Side-chain replacements in a minibinder against a Xylella THUMP domain

The starting design is an 82-residue minibinder that lays a four-stranded sheet and one loop against a mostly helical patch of its target, the THUMP domain of ribosomal RNA large subunit methyltransferase K/L from Xylella fastidiosa. All structures and outcomes here come from computation, and none has been measured.

Target sequence: DAQRLVLWSRLASRVLWPLAAFACADEDALYAGVAALPWVEHVLPGQTLAVDAHVSGEAITHARYAAQRVKDAVVDTLRDAGVVRPSVDVEHPDVRLNLSLRKGRATLSVDL

Starting design: GPPKVKDIKQDSDGEILFLLFDELPSTSAAEKIVKKYPKVKSVYIILKDENGEERDVELKRSELSEYEIYLNENNELKKRPV

Structure prediction before any mutation:
Amino acid sequence: DAQRLVLWSRLASRVLWPLAAFACADEDALYAGVAALPWVEHVLPGQTLAVDAHVSGEAITHARYAAQRVKDAVVDTLRDAGVVRPSVDVEHPDVRLNLSLRKGRATLSVDL
Amino acid sequence: GPPKVKDIKQDSDGEILFLLFDELPSTSAAEKIVKKYPKVKSVYIILKDENGEERDVELKRSELSEYEIYLNENNELKKRPV
């Protein structure tokens, strides 16, 4: 039973806190939708960032690039607000974002 | 013939290039593309199969002449020195 408890513990510890959901037909809509959020309220100065993306559909062709567009939008927004640019840390980020692109809809969450 | 790139994207700063293929390319083929982008410091080579499953590997610009890419036994895209 230890194996079942470990599995349920890992599933129960995965908490995605929704930040936004928006129509997303292309890369520009992805960038704009992400950039519309008040990132100064979500990313503290000096925090590191990672993005996981899950993409299905035709308009945005690969998840690695989608993840980069999200990072670009967050970093650009923070830079425009005069905040020190966050570093990216894939292994041990302070803030981990999850992007889901399905059926022309984007859902962006914080992975707690 | 050699695999043809299906899509080319860049990050906002133009320092990372994203190359999409549906067949495994050589790093030599990727290098020819990267030469067109003088600001690029690294490249993601992305392989997407007919089922839509995506694999990628990152190479620094300098690694394109020093490494090759391959699919390992777990069907993961990897790099190794030539």

At the centre, binder Phe18 rests on target Arg64, Tyr65 and Gln68. On the binder's first strand, Asp7 hydrogen-bonds to target Thr61, while Lys9 lies against target Tyr65 and forms a salt bridge with target Glu27. In the binder loop that follows, Asp11 touches target Gln68, Ser12 hydrogen-bonds to target Arg69 and Asp72, and Asp13 pairs with target Arg85. Across the sheet, binder Leu20, Ile46 and Glu54 gather around target His62, and binder Tyr44 and Asp56 meet target Arg64.

Round 1. If the binder takes on K9F/S12T, its engagement with the target will likely be severely impaired. The variant cannot be placed on the target with confidence, so its contacts are unknown. Phenylalanine lacks the charge that binder Lys9 offers target Glu27, and threonine adds a methyl group where binder Ser12 fits against target Asp72. Either could be responsible, and the starting sequence remains the working design.

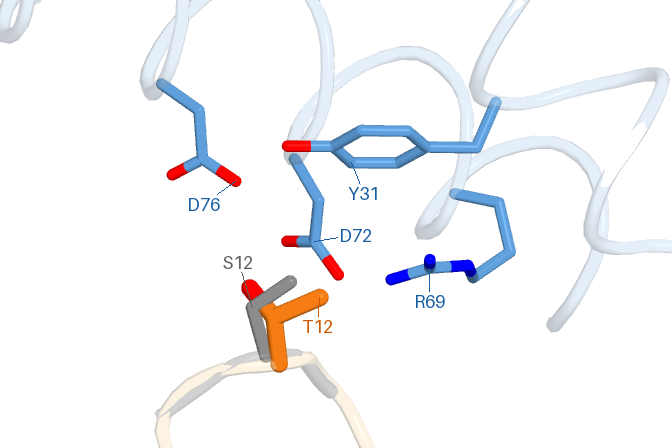
S12T, with the variant laid onto the earlier pose, showing the old side chain in gray, the new one in orange, and target Tyr31, Arg69, Asp72 and Asp76 in blue. Each close-up shows one of several predicted models, with close polar atoms joined by dashes; the description keeps to bonds found in a majority of the models.

Round 2. Swapped into the working design, I8V/E66K leaves predicted binding about the same. Binder position 8, on the first strand, and position 66, on the second helix, make no lasting contact with the target before or after, which probably explains why even a charge reversal matters so little. Neither replacement is kept.

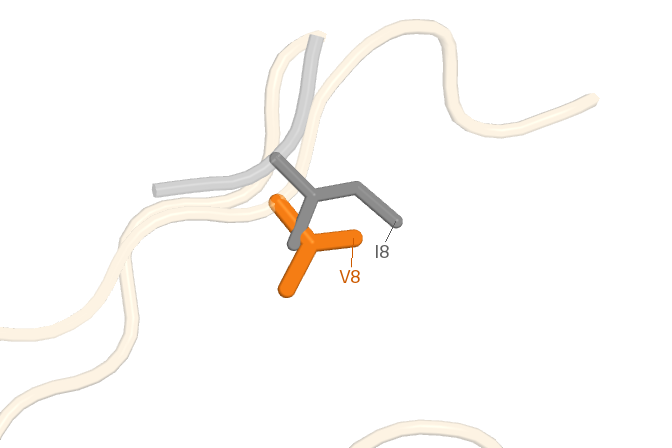
I8V, with no target residue near enough to be drawn.

Round 3. Tried F18I/S28A. Predicted verdict: gain. Binder Ile18 covers the same target residues as the phenylalanine did, Arg64, Tyr65 and Gln68, while position 28 stays out of the interface. Nearby, binder Asp7 gains a hydrogen bond to target Tyr65, and binder Asp11 a salt bridge to target Lys71. Against that, binder Asp13 nears the like-charged target Asp76, and binder Ser12, Ile46 and Lys48 lose their respective contacts with target Arg69, His62 and Thr61. A smaller, strand-favoring isoleucine may let the sheet settle differently, though Ala28 could also help by steadying its helix. Both replacements enter the working design.

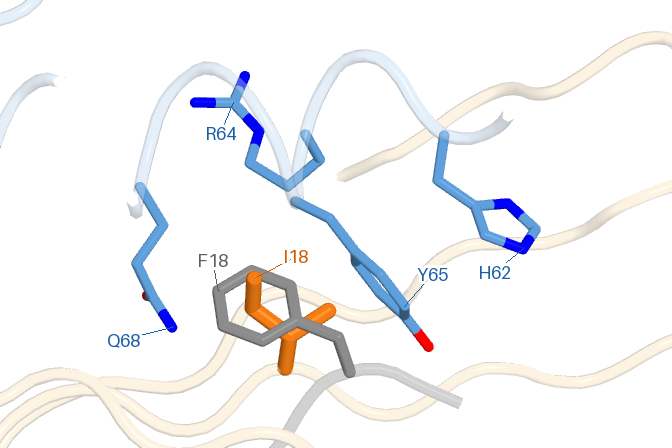
F18I among target His62, Arg64, Tyr65 and Gln68.

Round 4. With D11S/D56M, engagement with the target is expected to fall sharply. No reliable complex emerges. The replacements remove two negative charges, those that pair binder Asp11 with target Lys71 and binder Asp56 with target Arg64. Losing these salt bridges is a plausible cause, but their shares cannot be separated. The working design stands.

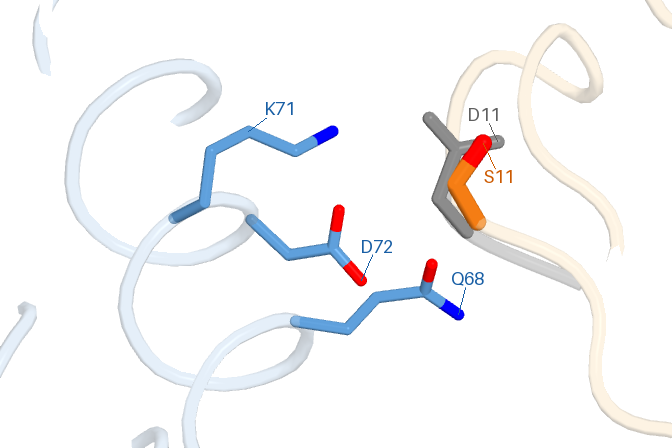
D11S, superimposed on the earlier pose, with target Gln68, Lys71 and Asp72.

Round 5. Introduced into the working design, S12R/I18F weakens modelled binding. Binder Ser12 at this stage hydrogen-bonds to target Asp72 and Asp76. Arginine forms a salt bridge with Asp76, but gives up the hold on Asp72 and brings its charge close to target Arg79. The pose shifts, and with Phe18 back, several starting contacts return while the bonds from binder Asp7 to target Tyr65 and binder Asp11 to target Lys71 disappear. This suggests that position 18 influences how the sheet sits, although either replacement could cause the loss. Both are dropped.

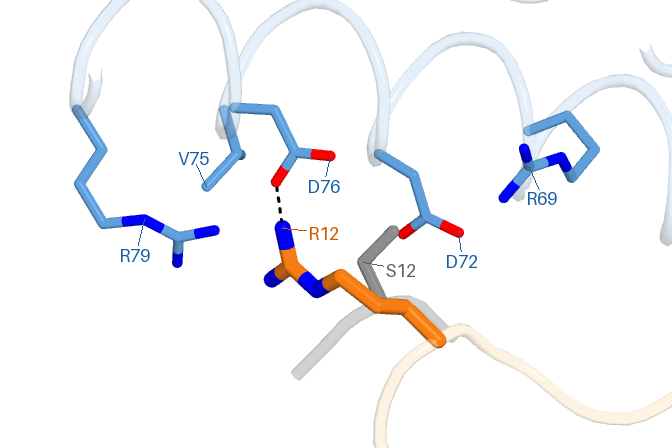
S12R beside target Arg69, Asp72, Val75, Asp76 and Arg79.

Round 6. Evaluated K9W/E58L. Predicted verdict: large loss. Binder Trp9 lies on target Tyr65 as the lysine did, and binder position 58 only grazes target Val90 with either side chain. Elsewhere, binder Asp11, Ser12 and Lys48 lose their respective contacts with target Gln68, Asp76 and His62. The bulky, uncharged indole may disturb the neighboring loop, but its effect is not isolated. The pair is discarded.

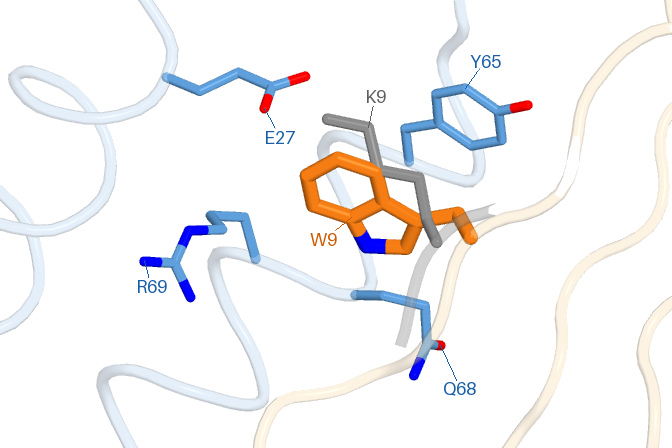
K9W with target Glu27, Tyr65, Gln68 and Arg69.

Round 7. If the binder adopts K48Q/D56E, its hold on the target will likely be enhanced. Binder Lys48 leans on target His62, whereas Gln48 only brushes it. Binder Glu56 keeps the aspartate's salt bridge to target Arg64. The longer acid may reach the arginine with better geometry, but the contacts show no clear cause for the gain. Both replacements are carried forward.

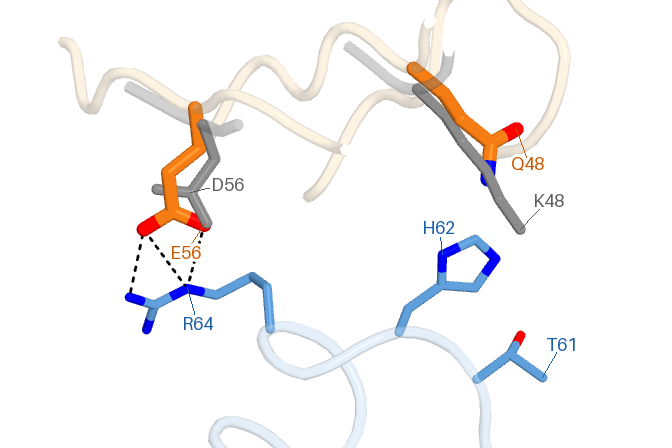
K48Q/D56E near target Thr61, His62 and Arg64.

Round 8. Swapped into the working design, Q48L makes little difference to predicted binding. The faint contact between binder Gln48 and target His62 fades with leucine, so it appears to contribute little. The working design keeps glutamine.

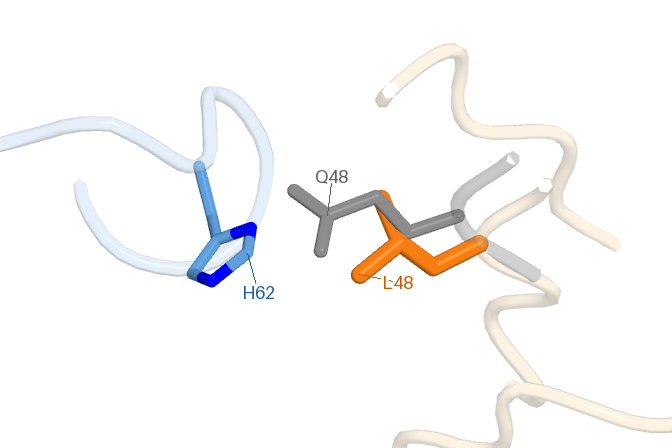
Q48L with target His62.

Round 9. Tried Q10D/E56S. Computed verdict: large loss. The binder no longer finds a dependable position on the target. Serine cannot reproduce the salt bridge from binder Glu56 to target Arg64, a pairing also removed in round 4. Binder Gln10 only skims target Gln68, but aspartate is a poor strand former and adds charge beside an already acidic loop, so it may share the blame. Neither is retained.

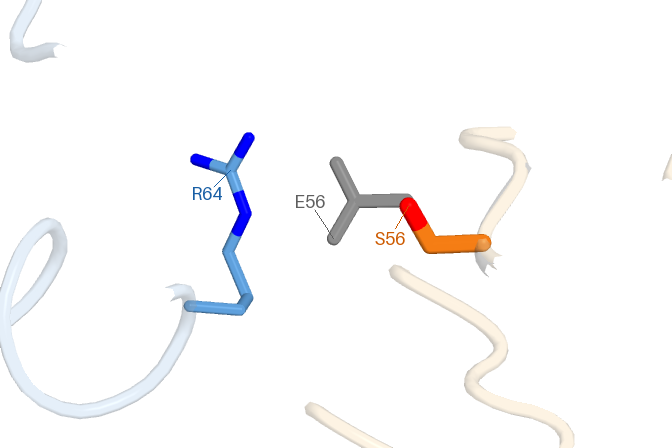
E56S, overlaid on the earlier pose, with target Arg64.

Round 10. With K9V alone, engagement will likely be greatly impaired. The modelled placement is too uncertain to read contacts from. In the working design, binder Lys9 lies along target Tyr65 and ends in a salt bridge with target Glu27. Valine suits a strand well, so the likelier problem is its lack of reach and charge. Lys9 stays.

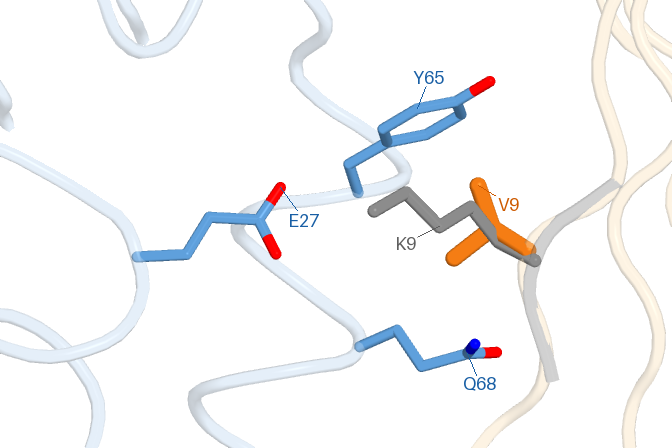
K9V, laid onto the earlier pose, with target Glu27, Tyr65 and Gln68.

Round 11. Placed in the working design, D13Q/I16Y strongly reduces predicted binding. Binder Asp13 pairs with target Arg79 while sitting near the like charge of target Asp76. Glutamine instead hydrogen-bonds to that aspartate and touches target Val75 and Arg85. Binder Tyr16 reaches target Val88, where isoleucine only grazed target Gln68 and Lys71. These new contacts come with the loss of the salt bridge at position 13 and of the one from binder Asp11 to target Lys71, suggesting that charge pairing is worth more here than added packing. The pair is set aside.

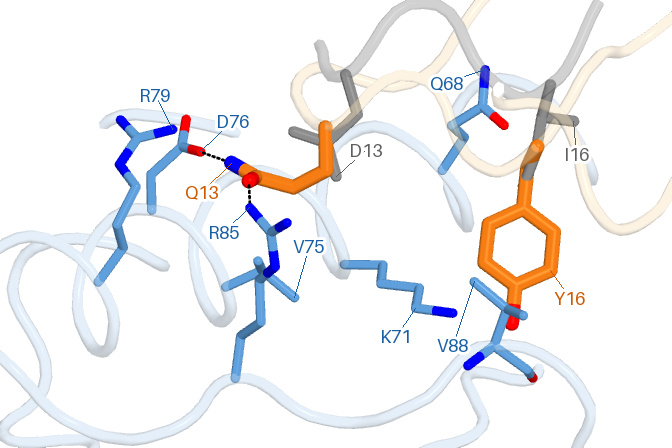
D13Q/I16Y with target Gln68, Lys71, Val75, Asp76, Arg79, Arg85 and Val88.

Round 12. Assessed D11P/I16T. Predicted verdict: large loss. No trustworthy pose results. Proline removes the charge that binder Asp11 presents to target Lys71 and restricts the loop backbone. Binder Ile16 has only glancing contact with the target, though a more polar threonine could affect the binder's own sheet. The working design is unchanged.

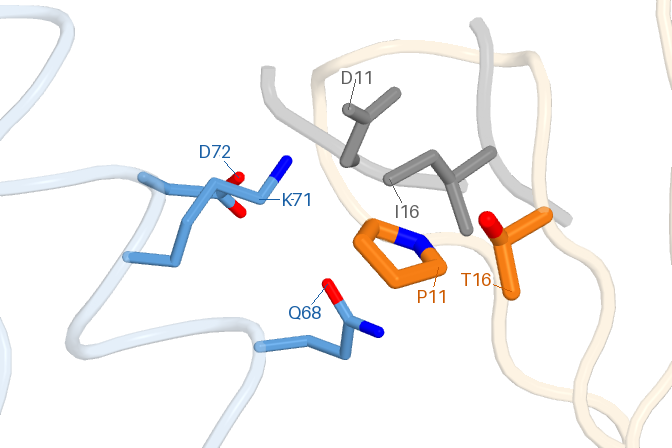
D11P/I16T with target Gln68, Lys71 and Asp72.

Round 13. If the binder takes on D7H/E56D, its engagement is expected to be much weaker. Binder His7 packs against target Tyr65 and hydrogen-bonds to it, as aspartate did, and binder Asp56 still pairs with target Arg64. The visible casualty is the hydrogen bond from binder Ser12 to target Asp76. The direction agrees with a preference for glutamate at position 56, but the contacts do not explain so large a drop. Asp7 and Glu56 remain.

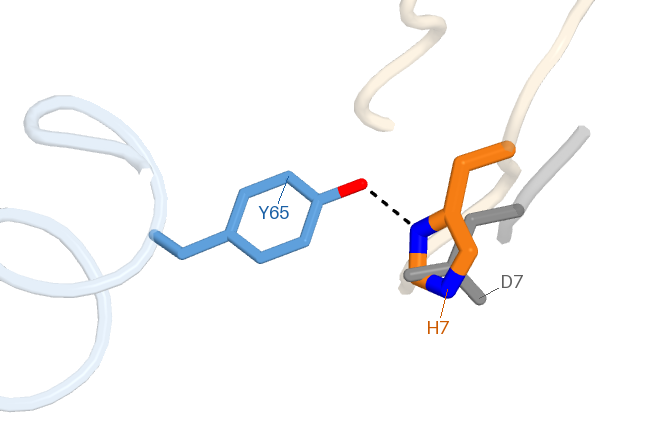
D7H against target Tyr65.

Round 14. Swapped into the working design, L20F/I46L impairs computed binding. Binder Phe20 rests on target His62 just as leucine did. Binder Ile46 now spans target Arg64 and Tyr65, whereas Leu46 touches only the arginine, and binder Asp7 also loses its hydrogen bond to target Tyr65. A looser fit around that tyrosine is a reasonable explanation, whichever replacement brings it about. Neither is kept.

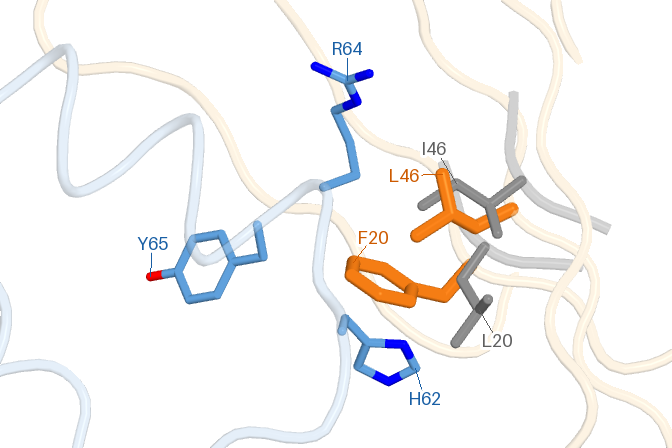
L20F/I46L with target His62, Arg64 and Tyr65.

Round 15. Evaluated S12N. Predicted verdict: gain. Binder Asn12 retains the serine's packing and backbone hydrogen bond with target Asp72, along with the hydrogen bond to target Asp76. It exchanges the other bond to Asp72 for one to target Arg69. An amide carries a donor and an acceptor on separate atoms, which probably helps it span an acidic and a basic residue on the target helix. Asn12 joins the working design.

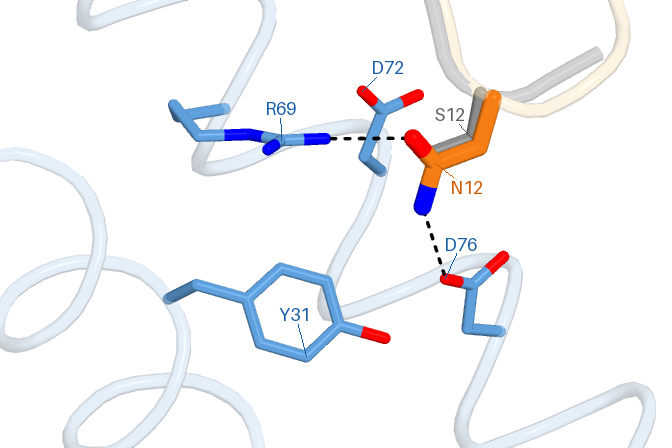
S12N among target Tyr31, Arg69, Asp72 and Asp76.

Round 16. With N12M, the binder's engagement will likely be badly impaired. The variant has no well-defined position on the target. Methionine is longer and nonpolar, and cannot stand in for the hydrogen bonds from binder Asn12 to target Arg69 and Asp76. As a lone replacement, it points to a need for a compact polar side chain here. Asn12 is retained.

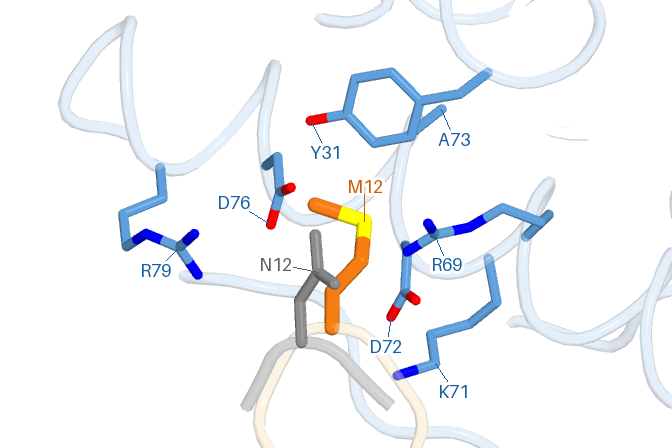
N12M, superimposed on the earlier pose, with target Tyr31, Arg69, Lys71, Asp72, Ala73, Asp76 and Arg79.

Round 17. Introduced into the working design, D11Q/I46F greatly weakens predicted binding. The complex cannot be modelled with confidence. Glutamine would relieve the repulsion between binder Asp11 and target Asp72, but also forfeits the salt bridge to target Lys71. Phenylalanine may be too large where binder Ile46 meets target Arg64 and Tyr65. The two effects are not separated, and both replacements are dropped.

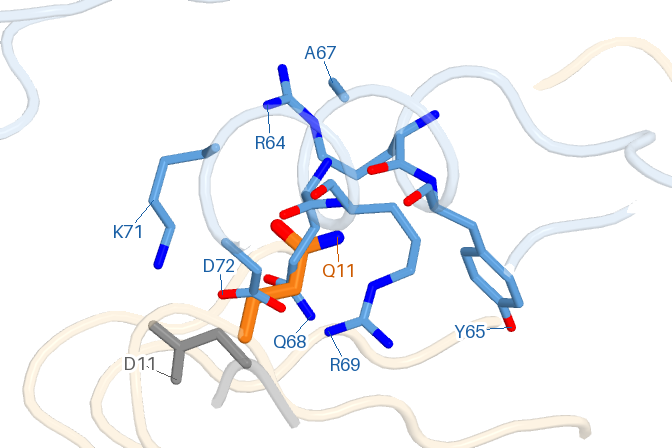
D11Q, overlaid on the earlier pose, with target Arg64, Tyr65, Ala67, Gln68, Arg69, Lys71 and Asp72.

Round 18. Tried K9M. Computed verdict: large loss. Again no reliable placement appears. Methionine approaches binder Lys9 in length and flexibility and could in principle lie on target Tyr65, but it has no charge for target Glu27. Together with the valine, phenylalanine and tryptophan variants, this suggests that hydrophobic contact cannot replace the positive charge. Lys9 stays.

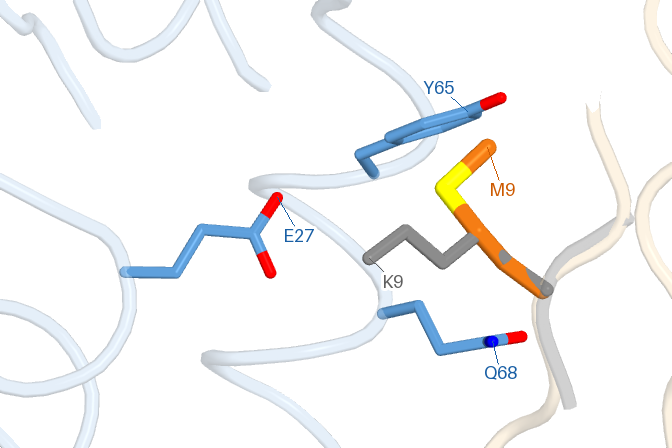
K9M, laid onto the earlier pose, with target Glu27, Tyr65 and Gln68.

The best design overall is the working design from round 15, which carries S12N/F18I/S28A/K48Q/D56E. Its interface is modelled with confidence, and it is predicted to be a far better binder than the start.

Final design: GPPKVKDIKQDNDGEILILLFDELPSTAAAEKIVKKYPKVKSVYIILQDENGEEREVELKRSELSEYEIYLNENNELKKRPV

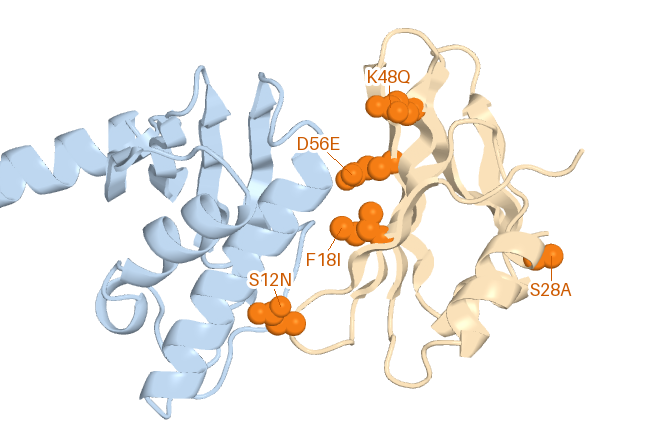
The whole final complex, with the target in pale blue, the binder in pale orange and the side chains that differ from the start as orange spheres.

The predictions favor a binder with a compact packing centre and matched charges around it. The clearest evidence comes from single replacements: binder position 9 favors lysine, reaching across target Tyr65 to Glu27, and position 12 favors a small hydrogen-bonding residue, with asparagine ahead of serine, facing target Arg69, Asp72 and Asp76. Paired replacements suggest, less firmly, keeping acids at binder position 11 for target Lys71, at 13 for target Arg79 and Arg85, and at 56, preferably glutamate, for target Arg64.

In the centre, the favored arrangement has binder Ile18 and Ile46 on target Arg64 and Tyr65, binder Leu20 on target His62, and binder Asp7 hydrogen-bonded to target Tyr65. Binder Glu15, Tyr44 and Glu54 also meet the target, at Arg85, Arg64 and His62 respectively, but are never varied. Binder positions 8, 48 and 66 tolerate the replacements tried. The predictions argue against neutralizing the salt-bridging residues, putting a long side chain at position 12, or adding aromatic bulk to the contact face of the sheet.